Mutating a minibinder against an Actinomycetes fibronectin type-III domain

The target was a fibronectin type-III domain-containing protein from an Actinomycetes bacterium.

Target sequence: MWALGKYSIQTCWNPLVPVQGKTNRYRAYVYVAGTNTRVASCKGSASDIGCVVKGGGGKLSASTDYDVRVRARVQIAPRQVFWSLYTDPVRVTTAP

Starting binder: SNFFRNMSDKKLRNTFDFLADHLDDEGWSAKEVKEMAKANDVKEWKRIIRAFLKENGHPDSDAAVDEFLEIVFAKGLPIVIKKLEKAQQ

Predicted structure:
């Protein structure tokens, strides 16, 4: 995980271990550092290894610490999804 | 004072956007959400709202669930449905 600028974060994940078969979505979540307050997210397809969080419009602030967590989804049927555990949080600081 | 009623309009709008993301992530289509919005099953909506509030670090007591659900039906549904339609194009 790293800041792309004042209001943007590049997320990344390890695609090596799919959850119970075939992963069909990744979701990366951004939290106020040290809290469970979710302020932004982005999604990726099964073939992606990261996504860009676009934190404009007041979602993210410059020179600010955030925690990023990722989880993977397998959809079994309509409205029947299975999520992996969240990754351990990674601290990232946005650019000045 | 009530937690969601005290949110700024911008913060509340972002919360509606996150509710749309939650529904998309749980496999709901925009059509299904429109149909569920017409349903009388408040218990199903309360279950969805409680899970959403918990995941987003918001209060998830019975009172908080009731407060937020009232706001969603009063003014949040058009925003949620529009965001969901865009996400599923």
């Amino acid at each position: 995980m790293w800041a792309l600028g004042k209001y943007s974060i590049q997320t990344c994940w390890n695609p090596l271990v799919p959850v119970q078969g075939k992963t069909n979505r990744y979701r990366a979540y951004v939290y106020v550092a040290g809290t469970n307050t979710r302020v932004a997210s982005c999604k990726g397809s099964a073939s992606d290894i990261g996504c860009v969080v676009k934190g404009g419009g007041g979602k993210l602030s410059a020179s600010t610490d955030y925690d990023v967590r990722v989880r993977a989804r397998v959809q079994i049927a309509p409205r029947q999804v299975f999520w992996s555990l969240y990754t351990d949080p990674v601290r990232v600081t946005t650019a000045p | 004072s009530n937690f969601f009623r005290n949110m700024s309009d911008k913060k509340l709008r972002n919360t509606f956007d996150f509710l749309a993301d939650h529904l998309d992530d749980e496999g709901w289509s925009a059509k299904e959400v429109k149909e569920m919005a017409k349903a009388n099953d408040v218990k199903e909506w309360k279950r969805i709202i409680r899970a959403f509030l918990k995941e987003n670090g918001h209060p998830d007591s019975d009172a908080a669930v009731d407060e937020f659900l009232e706001i969603v039906f009063a003014k949040g549904l058009p925003i949620v449905i529009k965001k969901l339609e865009k996400a599923q194009q």

All structures and outcomes here come from computed predictions, and no affinity was measured.

The first trial was N40G, at a binder loop residue that had no lasting contact with the target. Once this variant was adopted, the binder was predicted to bind about as before. Gly40 made no contact either, so the lost amide probably had little to contribute. The starting design remained the current lead.

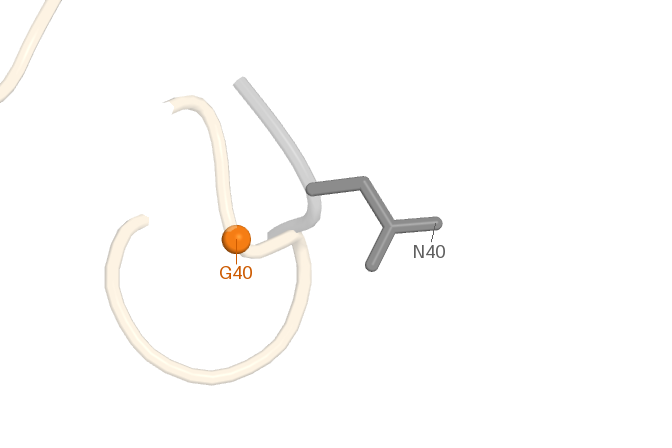
Close-up of N40G, with the old side chain gray, the new one orange and no target residue (blue in these close-ups) near enough to draw. Each close-up shows one of several predicted models, with close polar atoms joined by dashes; some don't hold up in repeat predictions, and the text doesn't count them.

Next came A63S, in the binder's fourth helix, where the alanine did not engage the target. The computed binding call was unchanged from the current lead. Ser63 also stayed out of the interface. A backbone hydrogen bond appeared elsewhere, between binder Gly27 and target Arg79, but brought no evident benefit, and the mutation was not kept.

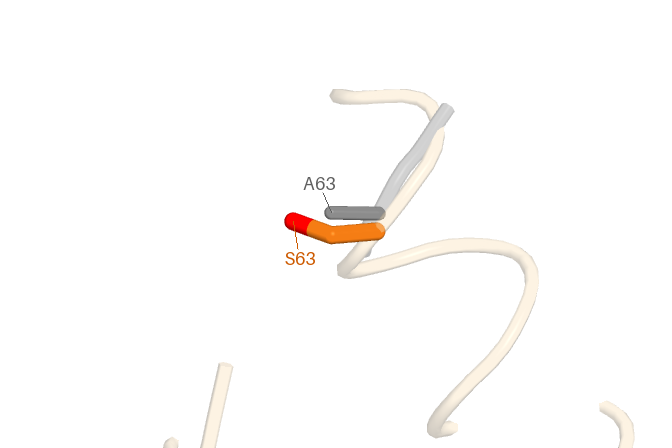
Close-up of A63S, with no target residue near enough to draw.

The third trial combined E32D and E55S. Binder Glu32, in the second helix, formed a salt bridge with target Arg79. Binder Glu55, in the third, formed one with target Arg71 and hydrogen-bonded through its backbone to target Arg38. Introduced together, the mutations gave an improved predicted affinity, and this variant became the current lead. Asp32 kept its salt bridge, Ser55 kept only the backbone bond, and binder Asp25 now rested against target Arg27. Shorter side chains have less freedom to lose on binding, which may have helped, but neither mutation could be credited separately.

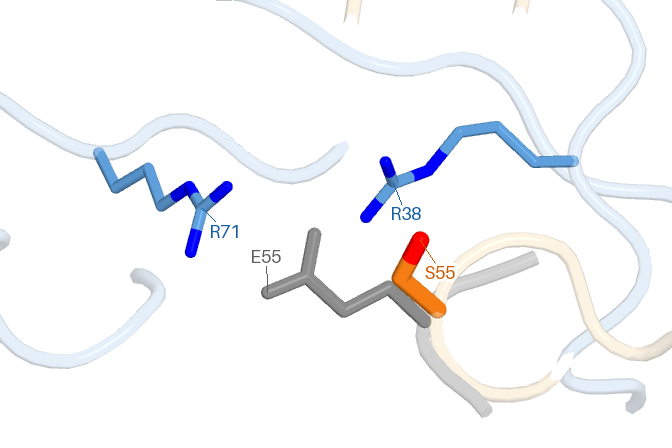
Close-up of E55S with target Arg38 and Arg71.

F18L changed a phenylalanine in the binder's first helix that lay against target Val39 and Ala40. With the binder carrying leucine there, its predicted affinity rose, and F18L joined the current lead. Leu18 covered the same residues, while new links formed along the helix: salt bridges from binder Asp17 to target Lys59 and from binder Asp24 to target Arg27, and a hydrogen bond from binder Asp21 to target Ser41. The smaller hydrophobic side chain probably let the helix settle where its acidic groups could reach these partners.

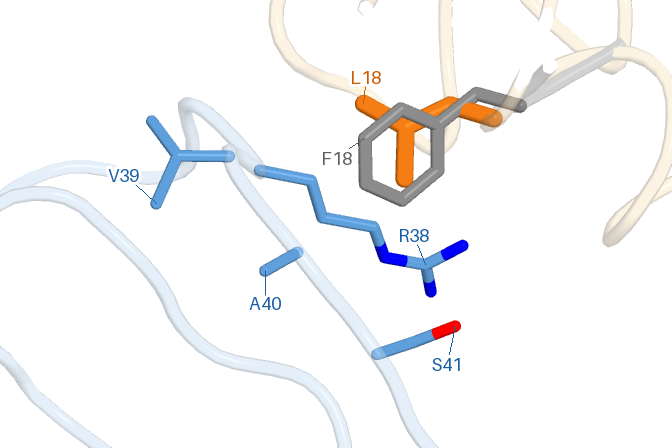
Close-up of F18L with target Arg38, Val39, Ala40 and Ser41.

D25Y replaced another first-helix residue. Binder Asp25 formed salt bridges with target Arg25 and Arg27, leaned on Arg27 and Trp83, and hydrogen-bonded to Tyr29 and, through its backbone, to Arg73. When the mutation was evaluated, the predicted effect on binding was strongly unfavorable, and it was dropped. The variant could not be placed reliably on the target, so there were no new contacts to read. Tyrosine probably lacked both the charge and the compact shape suited to this arginine-lined spot.

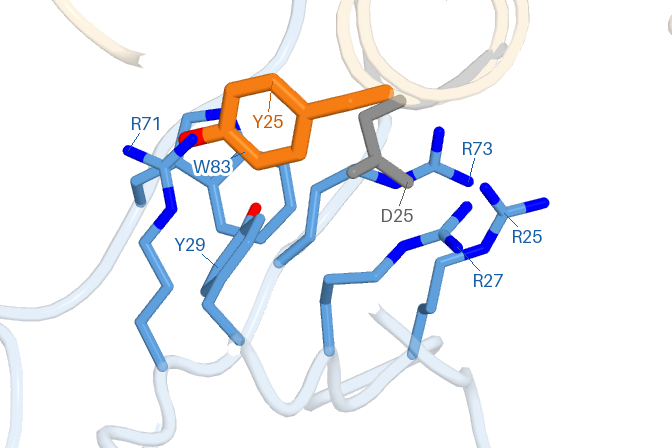
Close-up of D25Y, laid onto the earlier design's pose, with target Arg25, Arg27, Tyr29, Arg71, Arg73 and Trp83.

The sixth trial paired D24W with G57T. Binder Asp24 formed salt bridges with target Arg25, Arg27 and Lys43, and its backbone bonded to Arg73. The binder's loop residue Gly57 shared a backbone hydrogen bond with target Asn36. With both changes in place, the binder was predicted to bind far more loosely, so the current lead stayed. The pose shifted. Trp24 lay against the same basic residues and target Trp83 without the salt bridges, Thr57 let go of the target, and binder Lys10 and Asn14 lost their hold on the target loop containing Gly57 and Lys59. New links, including a salt bridge from binder Asp21 to target Lys43, apparently did not compensate. This trial alone could not divide the blame.

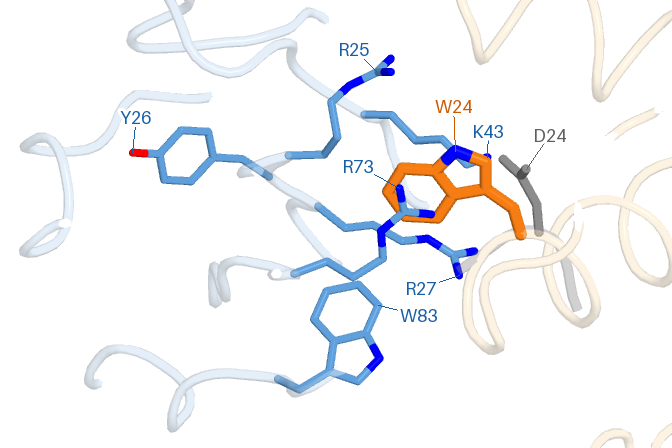
Close-up of D24W with target Arg25, Tyr26, Arg27, Lys43, Arg73 and Trp83.

D24W was then tried alone, again replacing the aspartate that paired with target Arg25, Arg27 and Lys43. The computed call was greatly weakened binding, and the variant was set aside. Trp24 touched those residues and kept the backbone bond to target Arg73, but could not form salt bridges. Its binder neighbors suffered too: Asp25 lost its links to target Arg25 and Arg73, and Glu26 its bond to target Trp83. This mutation was thus enough for a large loss, suggesting that aromatic contact was a poor substitute for negative charge here.

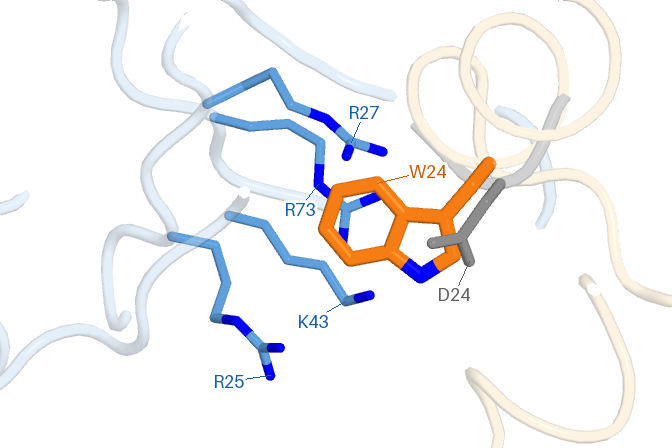
Close-up of D24W with target Arg25, Arg27, Lys43 and Arg73.

D25L returned to the binder aspartate that engaged target Arg25, Arg27 and Tyr29. Leucine at this position gave a severely compromised predicted affinity and was not retained. As with tyrosine, no dependable bound arrangement emerged. Leucine is much closer to aspartate in size and branching, so the missing carboxylate was a likelier explanation for both results than bulk alone.

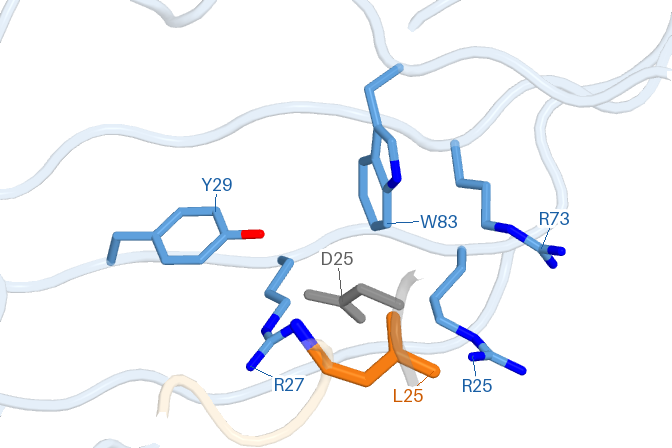
Close-up of D25L with target Arg25, Arg27, Tyr29, Arg73 and Trp83.

M36A trimmed a methionine in the binder's second helix that had no persistent target contact. With alanine there, the predicted affinity held steady. Ala36 was likewise uninvolved, which suggested that this side chain mattered little to the interface. The current lead kept its methionine.

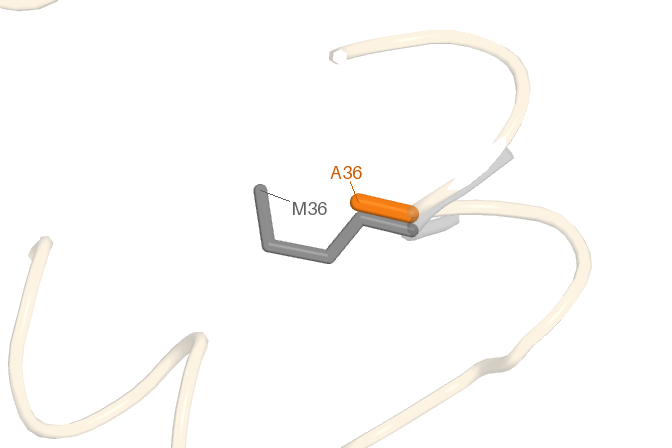
Close-up of M36A, with no target residue near enough to draw.

The tenth trial made E26Q and W28F. Binder Glu26, at the end of the first helix, hydrogen-bonded to target Trp83, and binder Trp28, in the following loop, lay against target Arg79. The pair was predicted to be unfavorable for binding and was left behind. Neither new residue maintained contact, and the backbone bond from binder Asp24 to target Arg73 disappeared. Glutamine is a weaker hydrogen-bond acceptor than glutamate, and phenylalanine offers an arginine less ring surface than tryptophan does, so either change could have contributed.

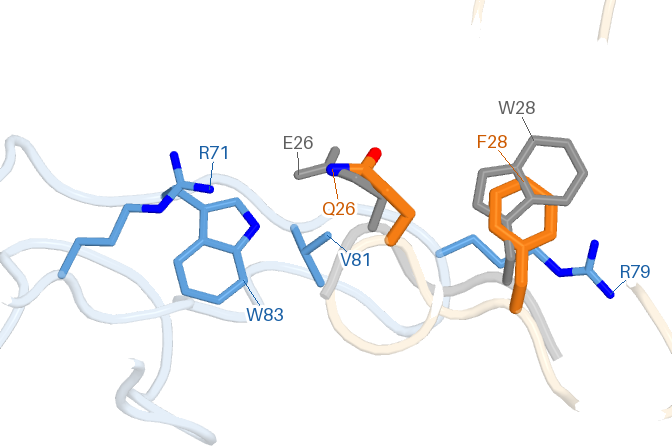
Close-up of E26Q and W28F with target Arg71, Arg79, Val81 and Trp83.

E26A and D32Q followed, altering the binder glutamate bonded to target Trp83 and the binder aspartate paired with target Arg79. With this variant, the binder was expected to hold the target more loosely, and the current lead stood. Both contacts vanished, as did binder Trp28's contact with Arg79 and binder Asp24's backbone bond to target Arg73. Removing acidic groups beside a basic surface probably loosened this whole edge, though the share due to each mutation was unknown.

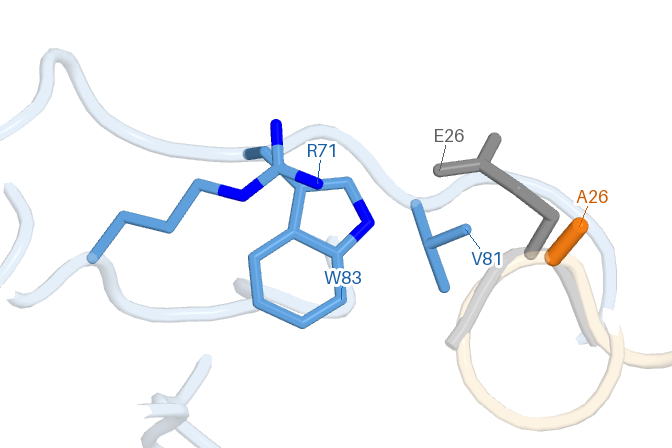
Close-up of E26A with target Arg71, Val81 and Trp83.

N56W changed a residue in the binder's third helix that rested against target Arg38 and shared a backbone hydrogen bond with it. The predicted call was no real change in binding, and the mutation was not carried forward. Trp56 preserved both interactions and added a hydrogen bond to Arg38's backbone. Meanwhile, binder Leu18, Glu26 and Gly57 lost their respective contacts with target Ala40, Trp83 and Asn36. Gains and losses may have canceled out.

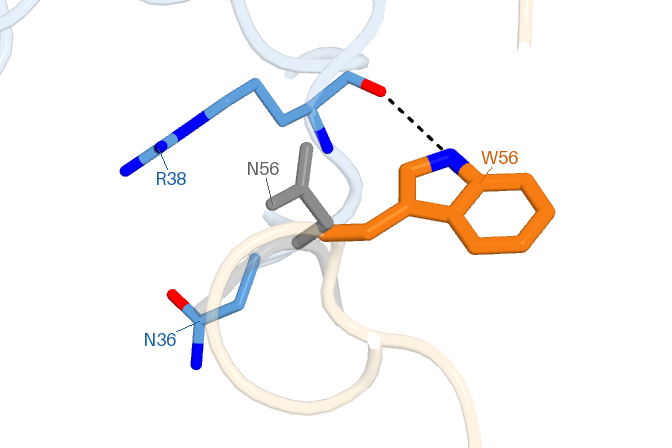
Close-up of N56W with target Asn36 and Arg38.

Trial thirteen combined E26S and N56Q, at the binder positions touching target Trp83 and Arg38, respectively. Together they gave a badly compromised predicted affinity and were discarded. The prediction did not settle on a trustworthy complex, so contacts could not explain the size of the drop. Every variant lacking Glu26 had fared worse, which cast suspicion on E26S, but each had also carried a second mutation.

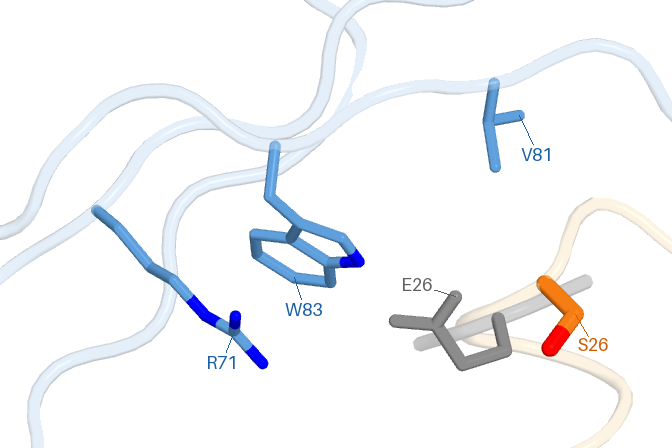
Close-up of E26S with target Arg71, Val81 and Trp83.

D24R reversed the charge of the binder residue that bridged target Arg25, Arg27 and Lys43. With arginine there, the predicted affinity fell steeply, and the current lead was retained. No credible docking was found. Repulsion from the basic cluster was a likely cause, and together with D24W the result pointed to a need for negative charge at this position.

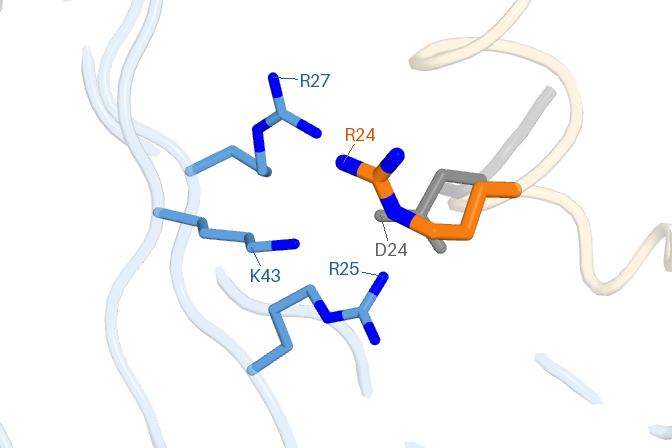
Close-up of D24R with target Arg25, Arg27 and Lys43.

A87D changed an alanine in the binder's fifth helix whose backbone hydrogen-bonded to target Lys43. Its predicted effect on binding was favorable, and the variant became the current lead. Asp87 made the same backbone bond with no new salt bridge, so the contacts did not explain the gain. General attraction to the positively charged surface was one possibility.

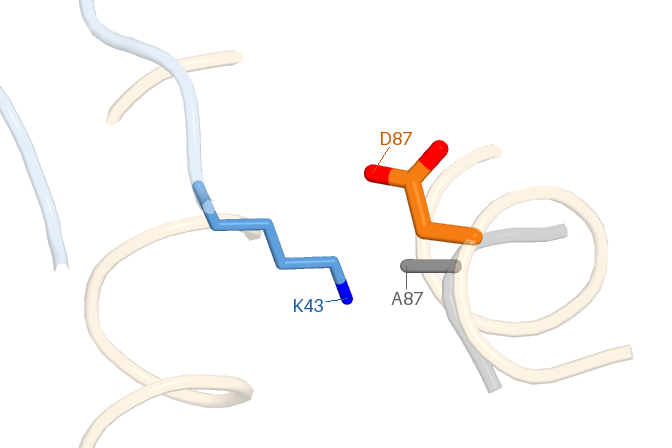
Close-up of A87D with target Lys43.

K10S and L18W were tried together in the binder's first helix. Lys10 lay against target Gly57, and Leu18 against target Arg38, Val39 and Ala40. With these substitutions, the binder was predicted to bind much more loosely, and neither was kept. Trp18 extended its contact to target Ser41, but Ser10 did not reach the target, binder Asn14 lost target Gly57 and Lys59, and binder Asp17 lost its salt bridge to Lys59. A bulky ring holding the helix away would fit the earlier F18L result, although shortening Lys10 could also have released this end.

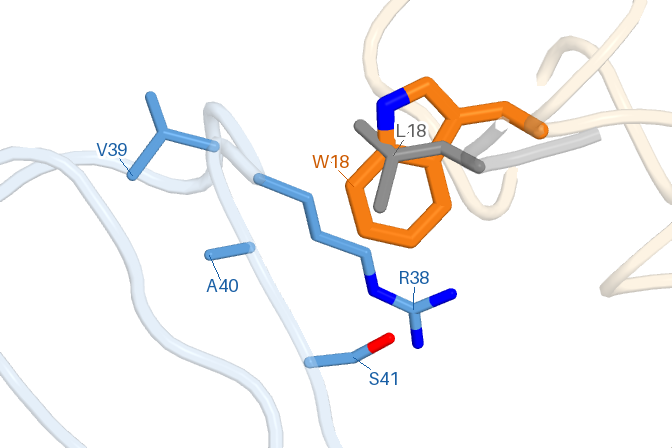
Close-up of L18W with target Arg38, Val39, Ala40 and Ser41.

The best design overall came from trial fifteen and carried F18L, E32D, E55S and A87D. It was predicted to bind far better than the starting binder, with a confidently modelled interface.

Final binder: SNFFRNMSDKKLRNTFDLLADHLDDEGWSAKDVKEMAKANDVKEWKRIIRAFLKSNGHPDSDAAVDEFLEIVFAKGLPIVIKKLEKDQQ

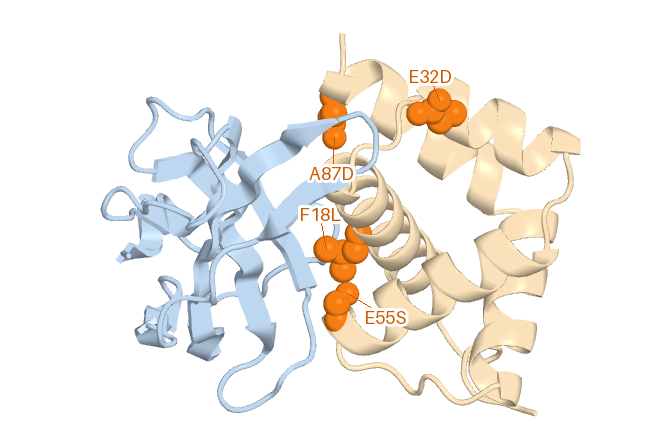
The whole final complex, with the target pale blue, the binder pale orange and the side chains that differ from the start shown as orange spheres.

For this target, the predictions favored an acidic first helix laid across a basic surface. The clearest needs were binder Asp24 and Asp25, facing target Arg25, Arg27 and, for Asp24, Lys43. Binder Asp17 and Asp21 extended that pairing to target Lys59 and Arg27. At binder position 18, leucine was preferred to phenylalanine over target Val39 and Ala40, while binder Lys10 and Asn14 held the target loop around Gly57.

On evidence from paired mutations only, the predictions also favored keeping binder Glu26 by target Trp83, and binder Trp28 and an acidic residue 32 by target Arg79. Binder positions 55 to 57 bonded through their backbones to target Arg38 and Asn36, with no apparent need for the salt bridge at 55, and aspartate was preferred to alanine at 87. The changes at binder positions 36, 40 and 63 made little difference. What the predictions disfavored most clearly was a hydrophobic or aromatic residue at 24 or 25, or a positive charge at 24, with a more tentative warning against a large ring at 18.